Antibody Fv variants against the Chlamydiaceae cAMP-dependent protein kinase regulatory chain

The target is the cAMP-dependent protein kinase regulatory chain from Chlamydiaceae, or possibly one domain of it: MNLIDRAFLLKKTPIFQSLDMDLLLAVSDKTEVMIFKPESTIFSLGQQGYTLYVIMEGCVKITKSNLSQEIILKSQDCFGEESVFSNKTREYTASATTQVRTLVLNKSQILNIIEECPSVALSFLELYSKQVGLRLPLKYLNQR

The starting Fv, numbered sequentially along each chain, is: VH: EVTLKESGPALVKPTQTLTLTCTFSGFSLSISDMSAGWIRQPPGKALEWLANIWDDDSKVYNPSLKNRLTISKDTSKNQVVLTMTNMDPVDTATYYCARSAFRIFSVWGQGTMVTVSS VL: DIQMTQSPSSLSASVGDRVTITCLASEDIRNRVAWYQQKPGKAPKLLIYARKYLDSGVPSRFSGSGSGTDYTLTISSLQPEDFATYYCQQSYSETLTFGGGTKVEIK

Co-folded model of the target and the binder:
């Protein structure tokens, strides 16, 4: 996949969709391709992670012990960015169910993109804030 | 890698309707997630854009030809189809399909020569 | 429609020469120009997009410049494989247009 087609894939990926063509091309130039065999693990719950993944082709299964439904990610979906941004270990297992081709960015590349264009960080915040409801005080979350 | 291949008749009589098919193959996104276009080139002449179909299925046509052109996708076959009505000898050309991104043609088919002979 | 006037229509050059091809748009296209190379009997190949970005695998001797209505493709040191026809294309409007082409021939 050439650089402009990578940029088009990123434009359809929610975390990058607000970027203009020039920024999408700059991000695409920093990406690398990573391929996973069918039935292989991409990363496991509890591992350190420094890489986010954008799916070019194939299906990725997300497994977490308390999930009631199977989550399948496909082309244009992004995963793995949570532990990169939060400095936490991986909070789920990601597995290839088919052959999977991905565009990958590591943490240092993401930080350089944000330094060049802070609006990338605003796009990340907007995307993830849609999933956050009422924030509870820590005294209610840490009763263990 | 995505590859594209044009198919259709090599010879068409004047007034007939031309139907060309572009088949996408290889490691790639589904055709439903892609944009594509058609470009023609008469022998020894410049490229002429004909039509695009976008990933949201919206369509744009060359204004000078729009009454003669129809573009569509067949996602079950990974195909993009161009129909051009009322063919004339001046429409003799090589017809290319191409993957489009940001209104730019990133990957081209090999082309198919169509001769319109009276 | 935005017209793209490409010049020259043809040129003769020697290996090692600096070659410059120009493309004039009928209105401001905001750097939304692409350049294609076409060899005889072959499909066009994307070289440059958004005025200045080289497609993957395109040699660094190719460069694009310009702004507004005036755009330029430059080959800094012509190589034997660069003898071809070159087309500009505006990607600014929904209705796309190509330039008339510039044939680069061996002198």
């Amino acid at each position: 996949m050439n650089l402009i087609d990578r940029a088009f894939l990123l434009k359809k990926t929610p975390i990058f969709q607000s970027l203009d063509m020039d920024l999408l091309l700059a991000v695409s130039d920093k990406t690398e391709v990573m391929i996973f065999k069918p039935e292989s693990t991409i990363f496991s719950l509890g591992q350190q992670g420094y890489t986010l993944y954008v799916i070019m082709e194939g299906c990725v299964k997300i497994t977490k012990s308390n999930l009631s439904q199977e989550i399948i990610l496909k082309s244009q979906d992004c995963f793995g960015e949570e532990s990169v941004f939060s400095n936490k270990t991986r909070e789920y297992t990601a597995s290839a169910t088919t052959q999977v081709r991905t565009l990958v960015l590591n943490k240092s590349q993401i930080l350089n993109i944000i330094e060049e264009c802070p609006s990338v960080a605003l796009s990340f915040l907007e995307l993830y804030s849609k999933q956050v409801g009422l924030r509870l005080p820590l005294k209610y979350l840490n009763q263990r | 890698e995505v590859t594209l291949k044009e198919s259709g008749p090599a010879l068409v009589k004047p007034t007939q309707t031309l139907t060309l098919t572009c088949t996408f193959s290889g490691f790639s996104l589904s055709i439903s997630d892609m944009s594509a276009g058609w470009i023609r080139q008469p022998p020894g002449k410049a490229l002429e854009w004909l039509a695009n179909i976008w990933d949201d299925d919206s369509k744009v046509y060359n204004p000078s030809l729009k009454n003669r052109l129809t573009i569509s996708k067949d996602t079950s076959k990974n195909q993009v189809v161009l129909t051009m009505t009322n063919m004339d000898p001046v429409d003799t050309a090589t017809y290319y399909c191409a993957r489009s991104a940001f209104r730019i043609f990133s990957v081209w088919g090999q082309g198919t020569m169509v001769t319109v002979s009276s | 429609d935005i017209q793209m006037t490409q010049s020259p229509s043809s040129l003769s050059a020697s290996v090692g020469d600096r070659v410059t091809i120009t493309c004039l748009a009928s209105e401001d296209i905001r750097n939304r120009v692409a350049w294609y190379q076409q060899k005889p009997g072959k499909a066009p190949k994307l070289l440059i997009y958004a005025r200045k970005y080289l497609d993957s695998g395109v040699p660094s001797r190719f460069s694009g410049s310009g702004s507004g209505t005036d755009y330029t493709l430059t080959i800094s040191s012509l190589q034997p494989e660069d003898f071809a026809t070159y087309y500009c294309q505006q990607s600014y409007s929904e209705t796309l247009t190509f330039g008339g082409g510039t044939k680069v021939e061996i002198k």

All structures and outcomes here come from computational prediction, and none has been measured in an assay.

The first variant is light R32F, in CDR-L1. The starting design cannot be placed reliably on the target, so the arginine's contacts are unknown. Predicted binding deteriorates versus the start, which remains the current lead. The variant has no dependable placement either, so contacts cannot explain why an aromatic ring does worse than a positive charge here.

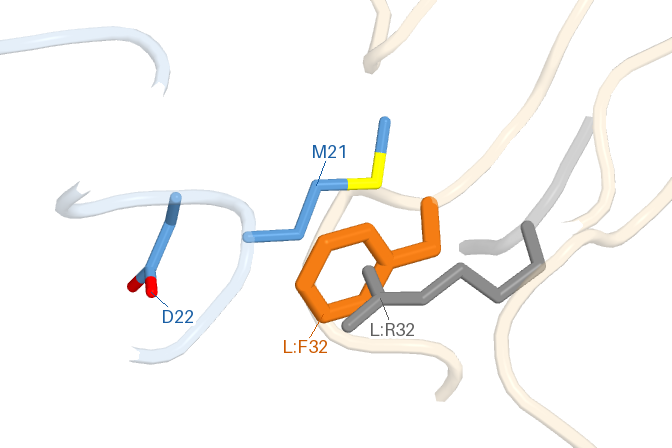
Light R32F is shown with the old side chain in gray, the new one in orange, and target M21 and D22 in blue. Throughout, dashed lines are the polar contacts of just the one model drawn; some don't hold up in repeat predictions, and the text doesn't count them.

Light D55L replaces a CDR-L2 aspartate, whose partners are likewise unknown, with a hydrophobic residue of similar size. Per the model, the swap probably impairs recognition of the target, and it is dropped. The complex stays too uncertain to suggest a reason.

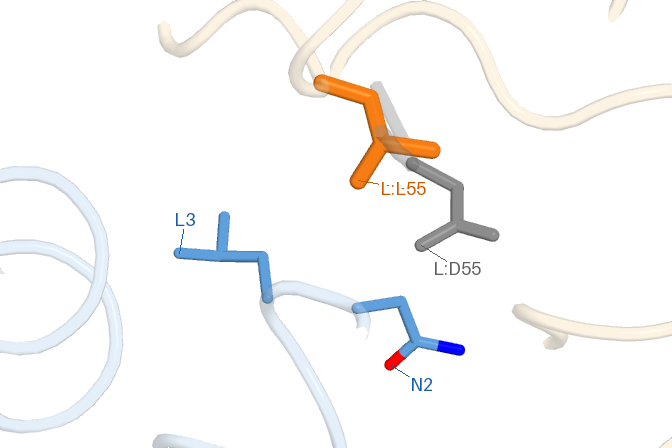
Light D55L is shown with target N2 and L3.

Heavy S58R puts a long, positively charged side chain in place of a small CDR-H2 serine, for which no contacts can be assigned. In the prediction, this binder performs like the current lead, so the serine stays. The added charge does not settle the Fv into a clear position on the target.

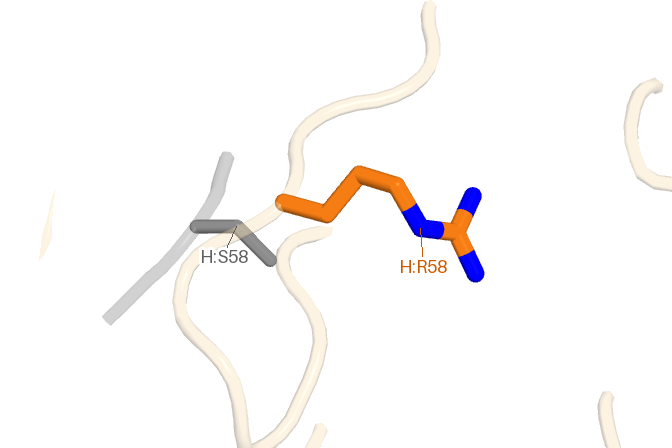
Heavy S58R is shown with no target residue near enough to draw.

Light Y49W enlarges an aromatic framework residue whose contacts are unresolved in the starting design. With this swap, computed binding comes out weaker than for the current lead, and the tyrosine is retained. The larger ring may fit poorly, but the variant gives no trustworthy structure to check that against.

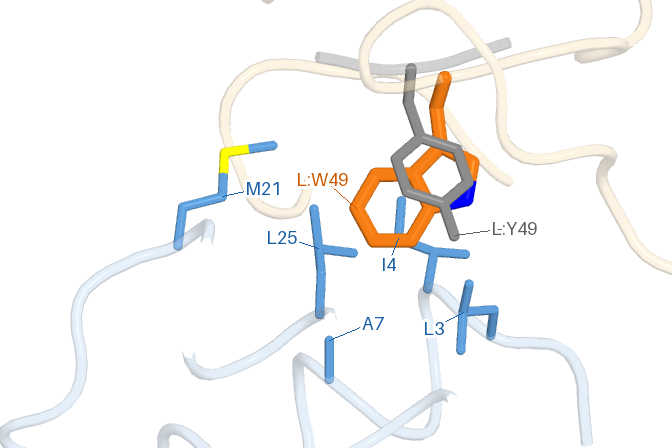
Light Y49W is shown with target L3, I4, A7, M21 and L25.

Light Y53W makes the same chemical change in CDR-L2, again at a tyrosine with no established partners. This variant is predicted to bind the target better, and it becomes the current lead. The Fv now takes a defined position, with light W53 lying against L25, A26 and D29 on a helical stretch of the target. The broad indole ring probably covers this surface more fully than tyrosine can, which would help anchor the antibody.

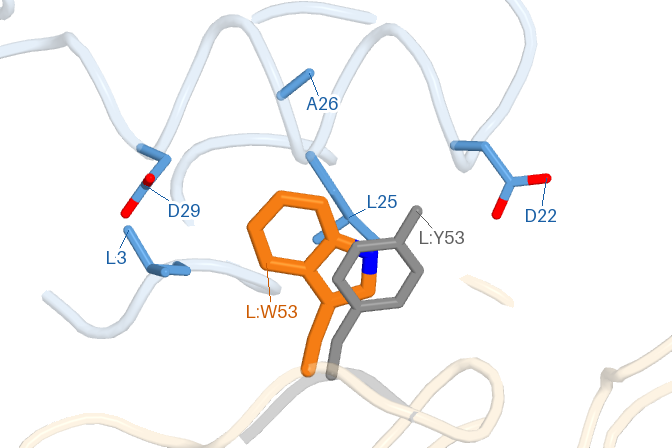
Light Y53W is shown with target L3, D22, L25, A26 and D29.

Light R32N returns to the CDR-L1 arginine, which in the current lead rests against target M21 and forms a salt bridge with target D22. Modelled binding deteriorates, and the swap is set aside. The asparagine makes no consistent contact with the target. Elsewhere, light W53 picks up target L3, while heavy A101 loses target I4. Arginine seems to supply both the reach to meet the methionine and the charge to pair with the aspartate, a combination that neither asparagine nor the earlier phenylalanine offers.

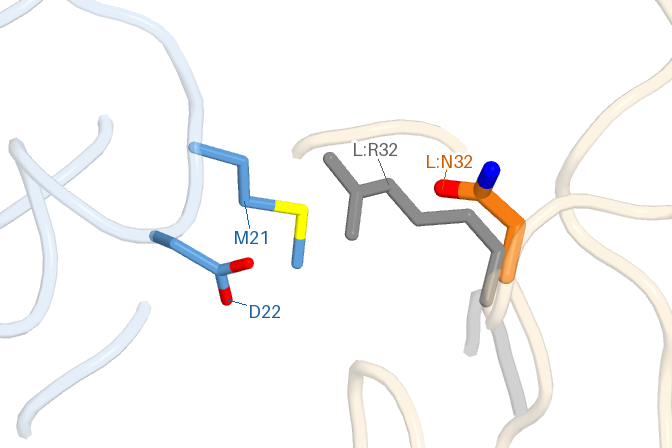
Light R32N is shown with target M21 and D22.

Heavy W54E exchanges a CDR-H2 tryptophan that has no stable contact with the target for a glutamate. According to the model, this probably enhances recognition, and the swap joins light Y53W in the current lead. The glutamate has no lasting partner on the target either, so direct contacts do not explain the gain. An indirect effect on the loop's shape or charge is possible.

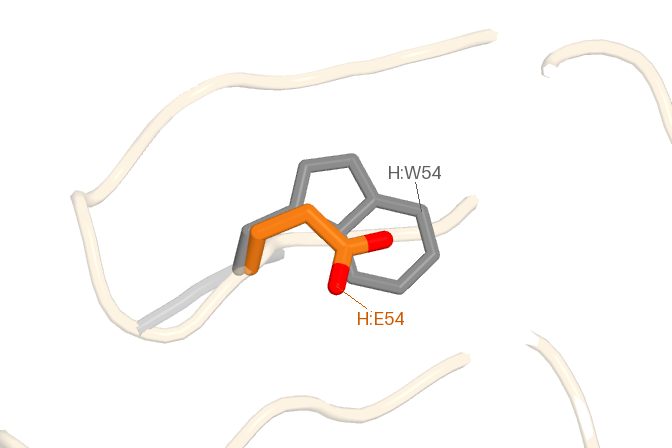
Heavy W54E is shown with no target residue within drawing range.

Heavy D55P alters the next residue in CDR-H2, an aspartate that sits against target F8. The resulting binder underperforms the current lead in the prediction and is not kept. Proline still touches F8, so the contacts give no clear cause. It may restrict the loop's backbone unfavorably, or the missing negative charge may matter.

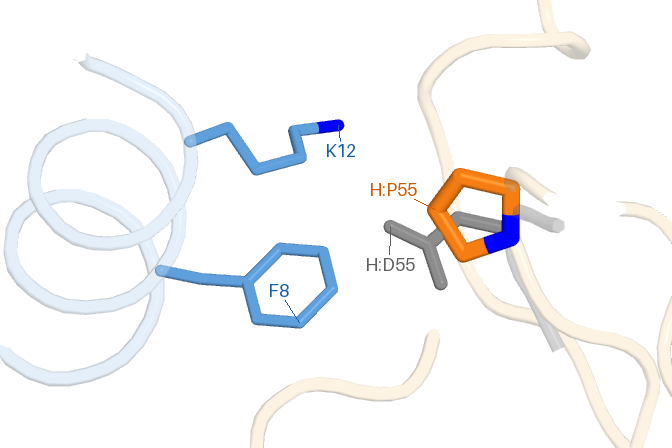
Heavy D55P is shown with target F8 and K12.

Heavy S106Y is in CDR-H3, where the serine forms a hydrogen bond with target D5. With tyrosine, predicted binding comes out stronger, and the current lead now carries heavy W54E/S106Y and light Y53W. The tyrosine also hydrogen bonds to D5, and it lies against both that residue and target I4. Meanwhile, heavy F102 loses its contact with I4, and light Y49 loses a hydrogen bond to the I4 backbone. Adding a ring while preserving the polar link to D5 apparently outweighs those losses.

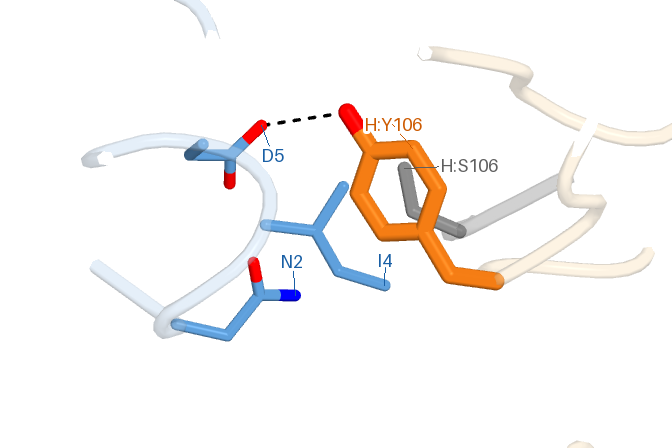
Heavy S106Y is shown with target N2, I4 and D5.

Heavy Y106W puts a bulkier ring in place of that tyrosine, with its packing against target I4 and D5 and its hydrogen bond to D5. The variant is expected to bind far worse than the current lead, so tyrosine stays. The model can no longer place the Fv with confidence. Tryptophan is wider and lacks the hydroxyl, which suggests that this site depends on a particular shape and hydrogen bond geometry more than on aromatic surface alone.

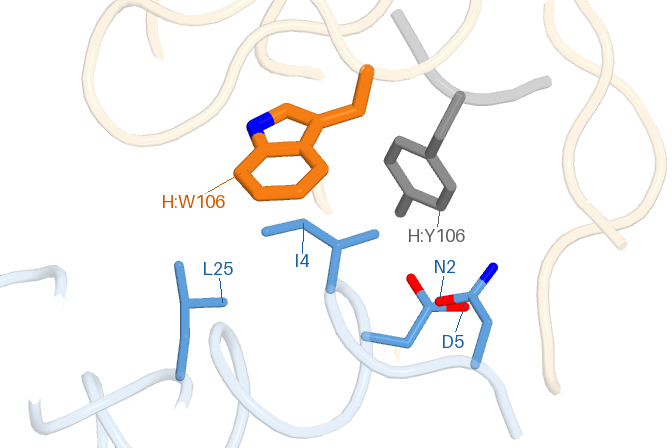
Heavy Y106W is shown with target N2, I4, D5 and L25.

Heavy F102I changes a CDR-H3 phenylalanine nestled among target A7, F8, K11, M21 and L24. Computed binding deteriorates sharply versus the current lead, and the swap is discarded. No reliable arrangement of the complex remains. The flat ring probably fills this mostly hydrophobic patch between helical segments in a way that the shorter, branched isoleucine cannot, even though both side chains are nonpolar.

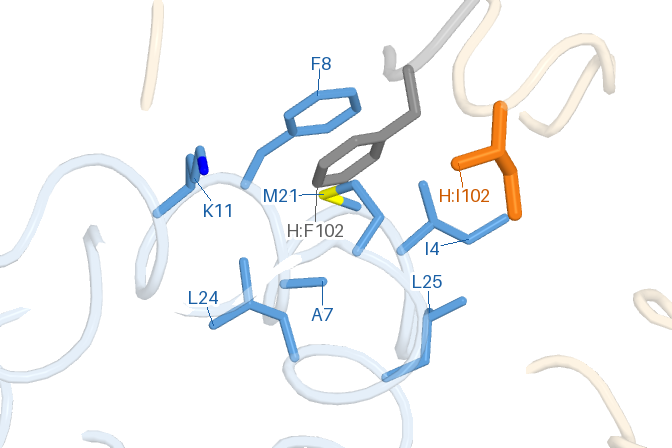
Heavy F102I is shown with target I4, A7, F8, K11, M21, L24 and L25.

Heavy Y106R brings a positive charge to the position where tyrosine covers target I4 and D5 and hydrogen bonds to the latter. Per the model, it probably impairs recognition, and the current lead is unchanged. The arginine forms a salt bridge with D5 and touches target N2, while heavy F102 and heavy I104 take up contact with I4. A charge pair seems not to make up for the tyrosine's own fit against I4 and D5, perhaps because a flexible, charged side chain is costly to immobilize and strip of water.

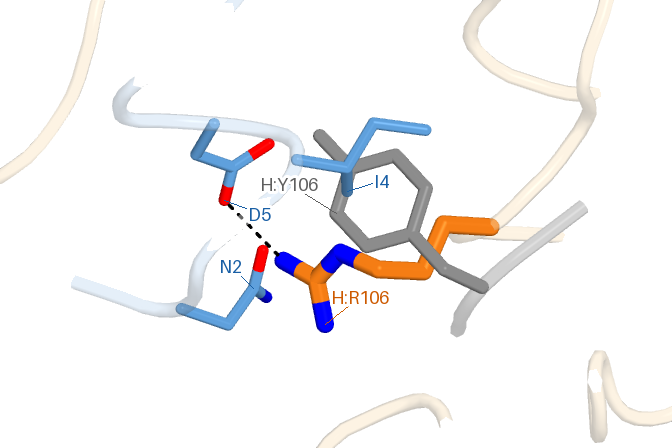
Heavy Y106R is shown with target N2, I4 and D5.

Heavy D55I revisits the CDR-H2 aspartate, which in the current lead touches target F8 and K12 and makes a salt bridge with K12. As modelled, the binder underperforms the current lead, and the aspartate is kept. Isoleucine still touches both residues but cannot form the salt bridge. Since proline also preserves packing and fares worse, the negative charge is a plausible common factor, although the salt bridge is not seen in the earlier lead used for that comparison.

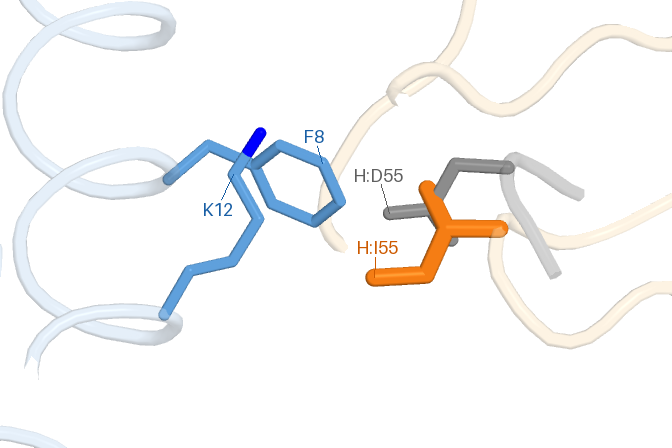
Heavy D55I is shown with target F8 and K12.

Light W53V shrinks the CDR-L2 tryptophan that now spans target L3, L25, A26 and D29. With valine, predicted binding comes out far weaker than for the current lead, so the tryptophan remains. Valine holds no persistent contact with the target, and heavy D55 loses its contact with target F8 as well. With both tyrosine and valine falling short of tryptophan, this position probably needs a large, flat side chain, and its grip may help orient the whole Fv.

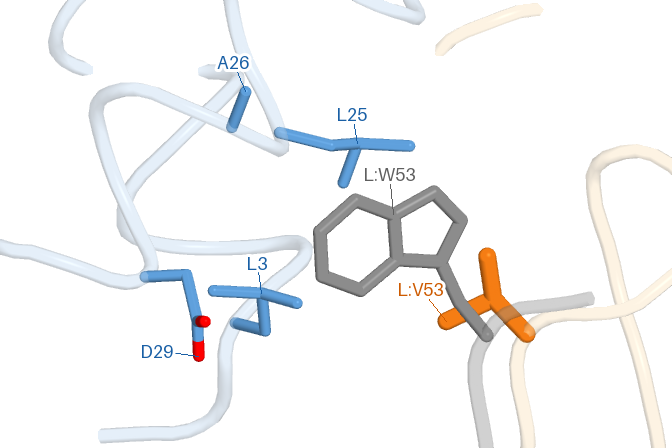
Light W53V is shown with target L3, L25, A26 and D29.

The best design overall combines heavy W54E/S106Y with light Y53W. It is predicted to bind far better than the start, and its modelled interface is moderately confident.

Its sequence is: VH: EVTLKESGPALVKPTQTLTLTCTFSGFSLSISDMSAGWIRQPPGKALEWLANIEDDDSKVYNPSLKNRLTISKDTSKNQVVLTMTNMDPVDTATYYCARSAFRIFYVWGQGTMVTVSS VL: DIQMTQSPSSLSASVGDRVTITCLASEDIRNRVAWYQQKPGKAPKLLIYARKWLDSGVPSRFSGSGSGTDYTLTISSLQPEDFATYYCQQSYSETLTFGGGTKVEIK

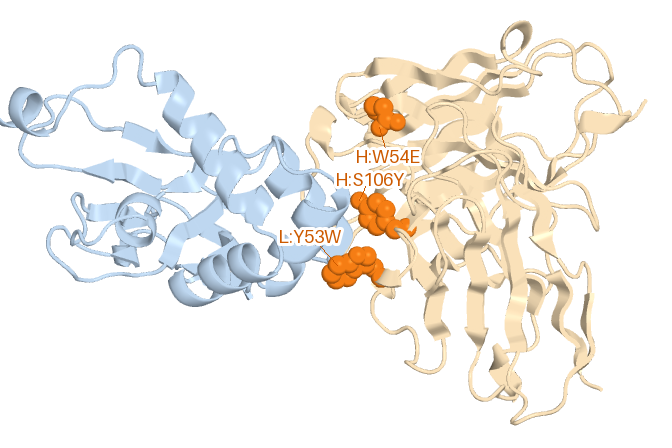
The whole final complex is shown with the target in pale blue, the binder in pale orange, and the side chains of heavy W54E/S106Y and light Y53W as orange spheres.

The predictions favor a binder that lays aromatic side chains on the helices near the start of the target sequence, with a specific ring at each site. Light W53 covers target L3, L25, A26 and D29, and heavy F102 sits among target A7, F8, K11, M21 and L24. Heavy Y106 combines packing against target I4 and D5 with a hydrogen bond to D5. Light Y49 adds contact with target I4 and L25, and heavy A101, which no variant tests, meets target F8.

Around these rings, the predictions favor complementary charges. Light R32 pairs with target D22, heavy D55 with target K12, and the untested heavy R99 with target D5. Glutamate is also preferred to tryptophan at heavy 54, for reasons the contacts do not show. The swaps to avoid, by the same predictions, are smaller aliphatic residues at light 53 or heavy 102, tryptophan or arginine at heavy 106, and neutral replacements for light R32 or heavy D55. Light Y49W and light D55L are disfavored too, though they are assessed only in the starting design, whose position on the target is uncertain.